Design review of a minibinder against a nitroreductase from Arsenicicoccus

The starting design is a 71-residue minibinder that lays two helices against the nitroreductase. All structures and outcomes here are computed, reflecting predicted interface quality with no experiment behind them.

Target sequence: MARMRLEDLPATGTCDLTTIGRRSGTERTVEIWFVRVDGAVHVVGTPGPRSWIANLRADPRASLSFGDSEFRVVATEVTDVSAREHVARGAWDVQPWYTAQGHSIDDWVARSPMVRLALTP

Starting design: NSSSSAEEAAERERLYNFLRRIFKAIRETLARLLAEAMASGDEEGIARVLYLMRIHQIFKDAVQDDYNDND

Modelled complex:
Amino acid sequence: MARMRLEDLPATGTCDLTTIGRRSGTERTVEIWFVRVDGAVHVVGTPGPRSWIANLRADPRASLSFGDSEFRVVATEVTDVSAREHVARGAWDVQPWYTAQGHSIDDWVARSPMVRLALTP
Amino acid sequence: NSSSSAEEAAERERLYNFLRRIFKAIRETLARLLAEAMASGDEEGIARVLYLMRIHQIFKDAVQDDYNDND
């Protein structure tokens, strides 16, 4: 079976995101949506605190599993308000799941945990 | 002591992994039901499935945050 490259991921889908537990140092896995915005893969969680981003703030190394493929990645948190709005609106344009969670776009921009993923060098 | 603590951690991990499989199966079912409701133009069905997707995500967030925060 040919291995999928990160660039071959669809515009959106669900994946397993594995982070390093900030207290234990062991791997912790969540299922989460990803979305491609401006060619880069992003993970945007529902508004509110989420443990997976707390883990990434402590150690930005992660892996993303989709189908039979696994990618070792490094997360960069999206903190600039304009960049956050761009990513949130990009997600809303391609995946209705984001619009269905009972939060306004303003809530997503202000309070969603949001990271951009890049392949480990 | 350390033996009892290791057994508790292993049991919590097994339960967490089981719940992850359940949440994935629920998501896949809801995605299918949404596609079917959209294809048939069933506006009430669409609204119901979207609501269930929201409830599912609330429970999933709570479970995932609890497990990973107690790490």
């Amino acid at each position: 079976m040919a291995r999928m490259r990160l660039e071959d991921l669809p515009a959106t889908g669900t994946c397993d995101l594995t982070t390093i537990g900030r207290r234990s140092g062991t791997e912790r896995t969540v299922e989460i949506w990803f979305v491609r915005v401006d060619g880069a893969v992003h993970v945007v969680g529902t508004p509110g605190p989420r443990s997976w981003i707390a883990n990434l703030r402590a150690d930005p190394r992660a892996s993303l599993s989709f189908g039979d493929s696994e990618f070792r990645v490094v997360a960069t948190e999206v903190t600039d308000v304009s960049a956050r709005e761009h990513v949130a609106r990009g997600a809303w344009d391609v995946q209705p799941w984001y619009t269905a969670q009972g939060h306004s776009i303003d809530d997503w921009v202000a309070r969603s945990p949001m990271v951009r993923l890049a392949l480990t060098p | 002591n350390s033996s009892s603590s290791a057994e508790e951690a292993a049991e919590r991990e097994r339960l967490y992994n089981f719940l992850r499989r359940i949440f994935k199966a629920i998501r896949e079912t809801l995605a299918r039901l949404l596609a079917e409701a959209m294809a048939s133009g069933d506006e009430e069905g669409i609204a119901r499935v979207l609501y269930l997707m929201r409830i599912h995500q609330i429970f999933k967030d709570a479970v995932q945050d609890d497990y990973n925060d107690n790490d």

Helix 1 faces the target's strands, where binder Tyr16, Arg20, Lys24 and Arg27 meet target Thr14, Asp16, Thr29 and Glu31. On helix 2, binder Lys60 and Gln64 also engage target Glu31, while binder Asp61 and Asp65 form salt bridges with target Arg50. Binder Leu50, Arg54 and Gln57 cover the target helix bearing Trp97, Ala100 and Gln101.

Round 1 tries R27M, which is predicted to be neutral. Binder Arg27 hydrogen-bonds to target Thr14 and forms a salt bridge with target Glu31. Methionine only packs against them but also reaches target Trp33, so nonpolar contact may offset the lost polar bonds. The starting design remains the incumbent, the best so far.

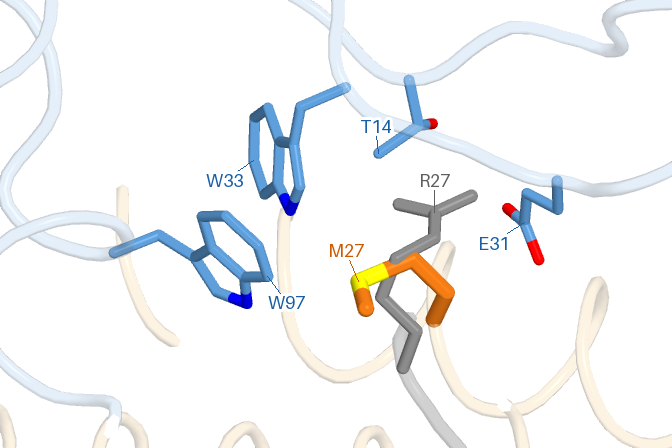
R27M, with the old side chain gray, the new one orange, and target Thr14, Glu31, Trp33 and Trp97 blue. Throughout, dashed lines are the polar contacts of just the one model drawn; the text follows the consensus of the predictions, so the two can differ.

Round 2 combines Y16E, R27H and R54Q and is predicted to impair binding. Binder Tyr16's hydrogen bond to the target Thr29 backbone disappears, as do the salt bridges from binder positions 20 and 27. New contacts with target Trp33 and the Ala100 backbone apparently fail to compensate.

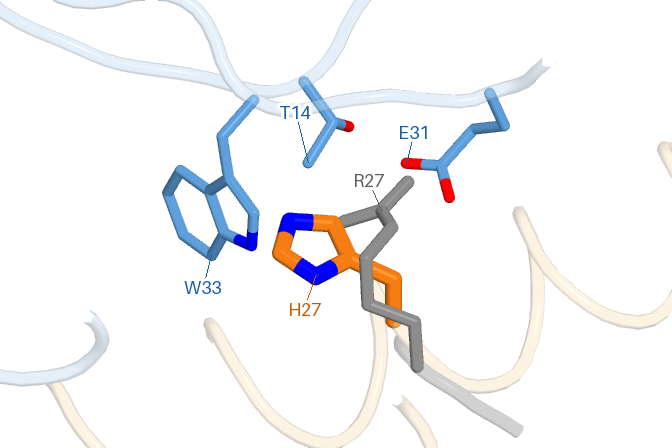
R27H beside target Thr14, Glu31 and Trp33.

In round 3, Y16T, R54L and D65L are predicted to be strongly deleterious. The binder cannot be placed reliably. Leucine cannot reproduce binder Asp65's polar bonds to target Arg50 and Ser51, a plausible cause, though the edits are not separable.

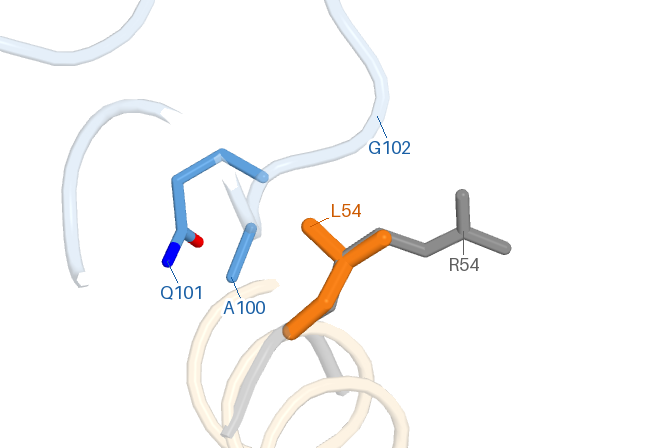
R54L, overlaid on the earlier pose, near target Ala100, Gln101 and Gly102.

Round 4 makes R20F, which is predicted to improve binding greatly. Binder Arg20 pairs with target Asp16 and touches target Thr29, whereas phenylalanine spreads across target Asp16, Thr29, Val30 and Glu31. Binder Lys24 takes over the salt bridge. The flat ring probably covers these strands better while charge pairing is preserved. This design becomes the incumbent.

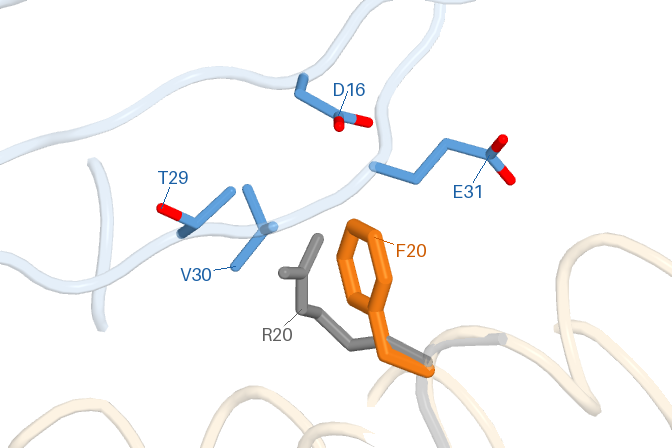
R20F beside target Asp16, Thr29, Val30 and Glu31.

Round 5, with Y16N, Q64M and D71N, is predicted to be deleterious. Binder positions 16 and 64 lose their hydrogen bonds to the target backbone at Thr29 and Glu31, and position 71 loosens from target Arg23. Those backbone bonds may help align both helices on the strand.

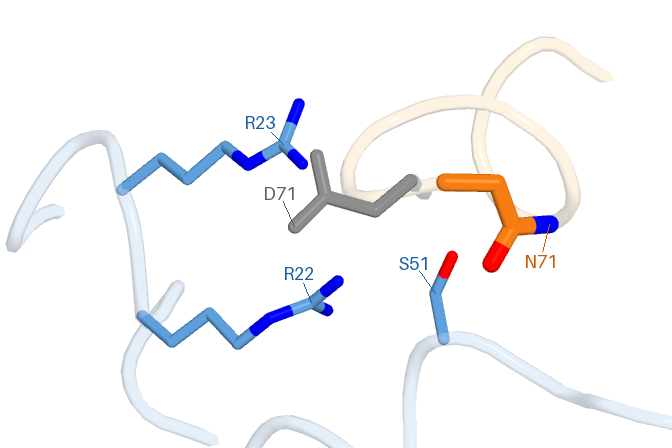
D71N near target Arg22, Arg23 and Ser51.

Round 6 brings F20E, Y67I and N68Q, which are predicted to impair binding severely. Binder Glu20 keeps none of the ring's packing, and binder positions 67 and 68 both leave target Arg28. A carboxylate near target Asp16 and Glu31 is also likely to be repelled.

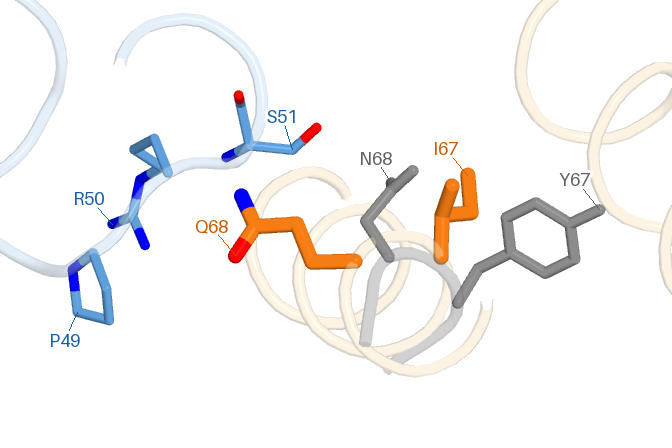
N68Q and Y67I near target Pro49, Arg50 and Ser51, with the old binder overlaid on the new pose.

In round 7, R27N alone is predicted to be deleterious. Asparagine keeps the hydrogen bond to target Thr14 but loses the salt bridge to target Glu31. Unlike methionine, it gains no packing on target Trp33, suggesting that this position needs either charge or nonpolar reach.

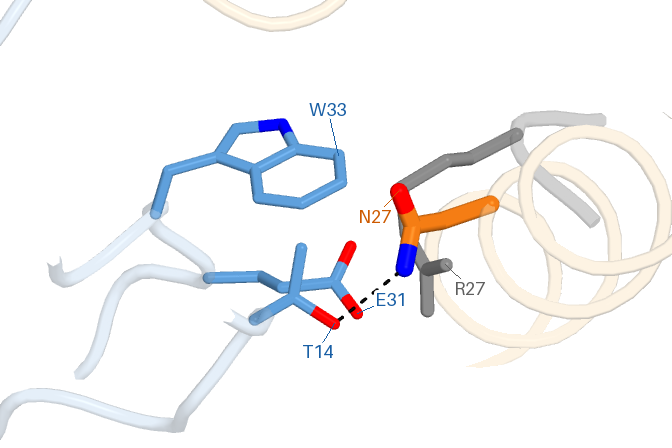
R27N beside target Thr14, Glu31 and Trp33.

Round 8 tests K24E, D69N and N70F and is predicted to be strongly deleterious. No dependable placement emerges. Binder Lys24 pairs with target Asp16 and Glu31 in the incumbent, while the other edited positions make little contact, so the charge reversal is the likeliest cause.

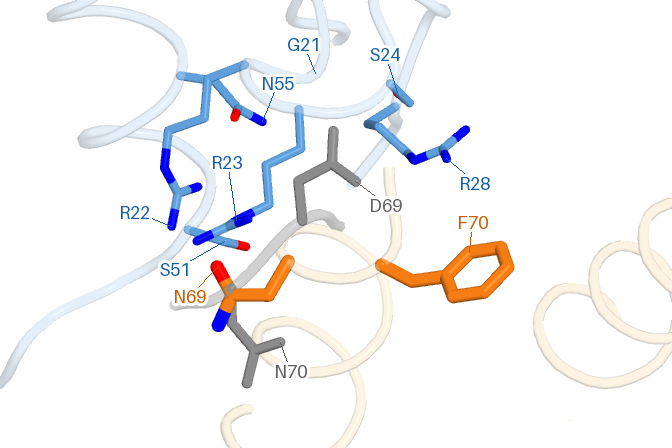
D69N and N70F, overlaid on the earlier pose, near target Arg22, Arg23, Arg28 and Ser51.

The round 9 edit, A9K, is predicted to be neutral. Neither alanine nor lysine makes lasting contact with the target from here, and the edit is not kept.

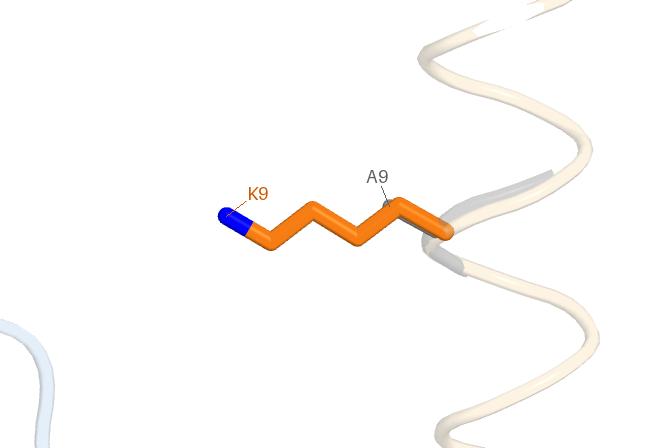
A9K, with no target residue close enough to draw.

Round 10 tries Y67V, also predicted to be neutral. Valine gives up most of binder Tyr67's packing against target Arg28, while binder Glu13 gains a salt bridge to that arginine. The ring appears dispensable, but the incumbent stands.

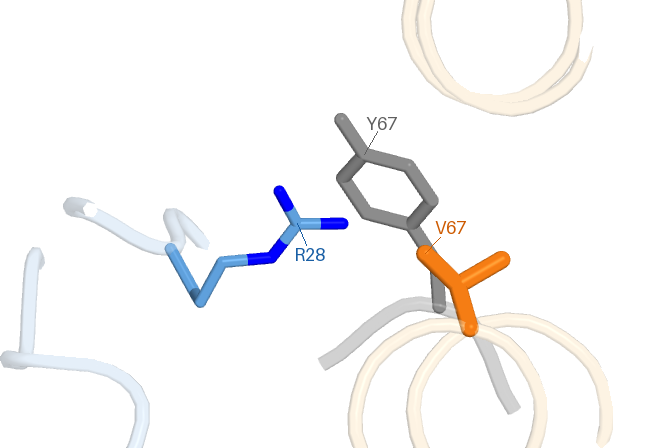
Y67V beside target Arg28.

In round 11, R27D, K60D and D69G are predicted to impair binding greatly, and the binder's position becomes uncertain. Two positive partners of target Glu31 turn negative, presumably replacing attraction with repulsion.

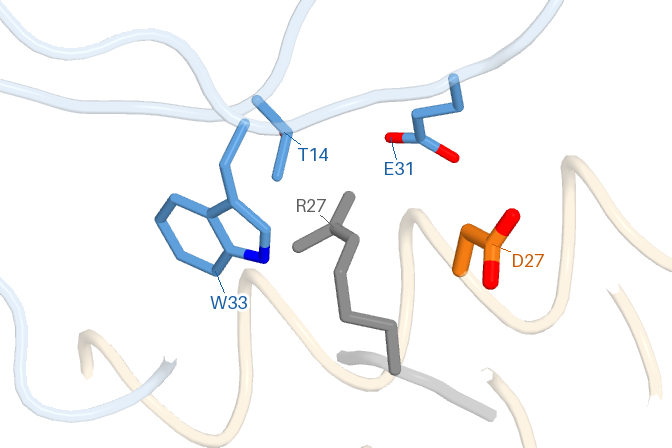
R27D near target Thr14, Glu31 and Trp33.

Round 12 combines F20H, D61S and D71N and is predicted to be strongly deleterious. The binder shifts, and its His20 retains only target Val30. Binder Ser61 loses the aspartate's bonds to target Thr46 and Arg50. Weakening both helices' footholds at once may explain the large drop.

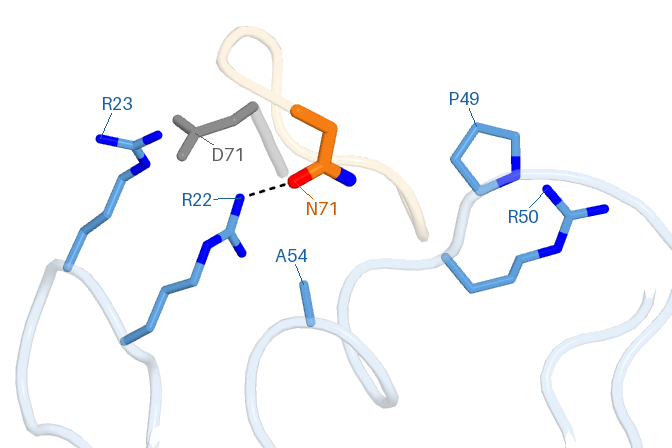
D71N near target Arg22, Arg23, Pro49 and Arg50.

Round 13, with R27K, M53V and D69Y, is predicted to impair binding. Binder Lys27 preserves the polar bonds to target Thr14 and Glu31, though it packs less, and the other two positions only graze the target before and after. The contacts do not clearly explain this result.

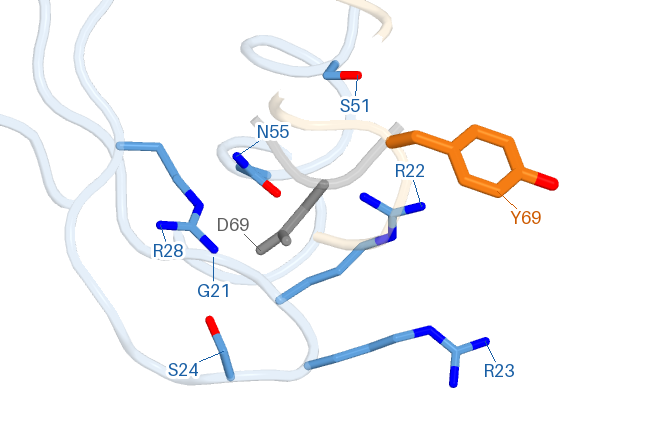
D69Y near target Arg22, Arg23 and Ser51.

Round 14 introduces Y16L, F20Y and D61N, predicted to be strongly deleterious. The binder adopts a different pose, in which the edited positions lose their hold on the target's strands and on target Thr46 and Arg50. The tyrosine's added hydroxyl cannot be singled out for blame.

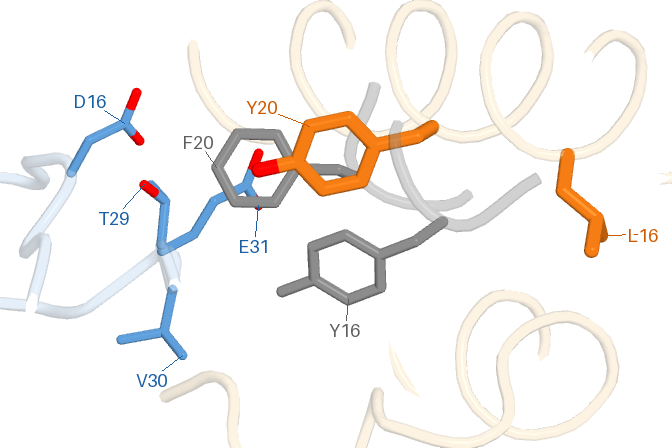
F20Y and Y16L with target Asp16, Thr29, Val30 and Glu31.

In round 15, M53S, Q57S and Q64W are predicted to impair binding severely. Binder Trp64 trades a hydrogen bond to the target Glu31 backbone for one at Thr29 and packs widely, from target Arg28 to Trp52. However, binder Tyr16 and Phe20 lose contacts, suggesting that the bulky indole displaces helix 1. Binder Ser57 also swaps packing for hydrogen bonds at target Trp97 and Gln101.

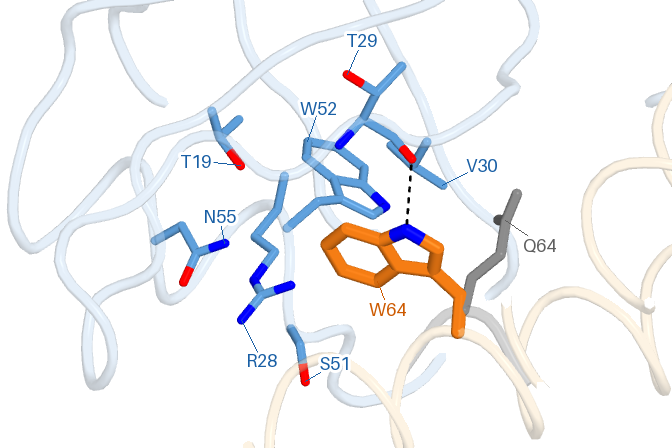
Q64W among target Arg28, Thr29, Val30, Ser51 and Trp52.

Round 16 combines A31M, N68L and D69N and is predicted to be beneficial. Binder Met31 reaches target Trp33, which alanine does not. Binder Leu68 keeps target Arg28 and Ser51 and adds the nonpolar Val30 and Trp52. Where aspartate only brushes the surface, binder Asn69 hydrogen-bonds to target Arg22 and Ser51 and, through its backbone, Arg23. Better nonpolar coverage and a secured tail probably help, though no edit can take sole credit. All three enter the incumbent.

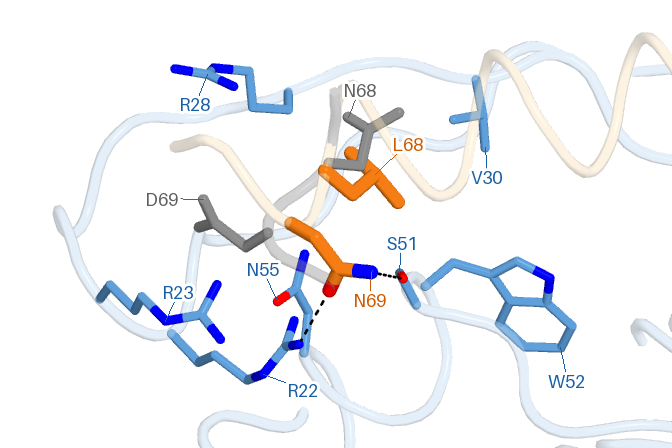
N68L and D69N among target Arg22, Arg23, Arg28, Val30, Ser51 and Trp52.

Round 17 tries A6P, N17Q and F59I, which are predicted to be neutral. None of these positions steadily touches the target before or after. New contacts between the binder's tail and target Arg28 bring no clear advantage, and the edits are dropped.

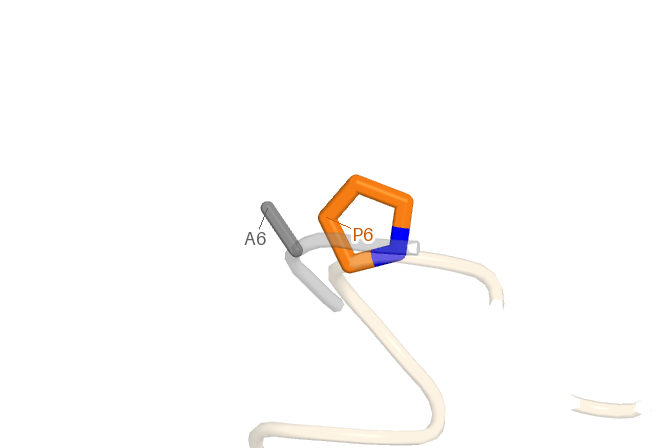
A6P, with no target residue close enough to draw.

The best design overall comes from round 16 and carries R20F, A31M, N68L and D69N. Its interface is modelled with confidence, and together its edits are predicted to improve binding greatly over the start.

Final design: NSSSSAEEAAERERLYNFLFRIFKAIRETLMRLLAEAMASGDEEGIARVLYLMRIHQIFKDAVQDDYLNND

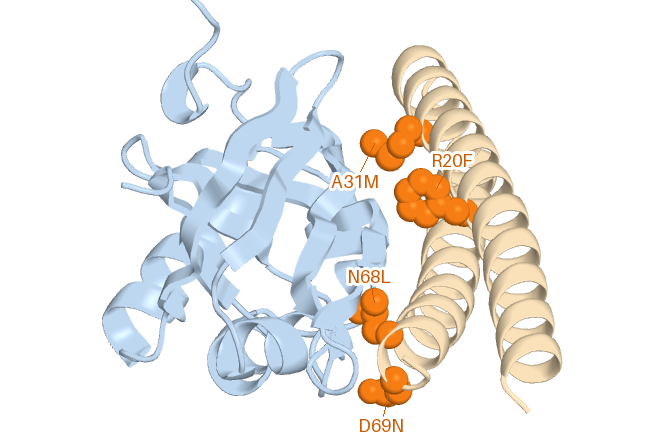
The final complex, with the target pale blue, the binder pale orange and the edited side chains as orange spheres.

The predictions favor a binder that covers the target's strands with phenylalanine at position 20, the clearest single gain, and meets target Asp16 and Glu31 with positive side chains at binder positions 24, 27 and 60. Methionine is tolerated at 27 in the starting design. On evidence from combined edits, they also favor binder Asp61 and Asp65 opposite target Arg50, and binder Tyr16 and Gln64 bonding to the strand backbone. Binder Met31 and Leu68 against the target's tryptophans, with Asn69 at the neighboring loop, are favored as a set.

The changes to avoid are acids facing target Asp16 and Glu31, a short polar residue at binder position 27, removal of the acids facing target Arg50, and probably bulk at binder position 64, where added contacts come with the loss of established ones.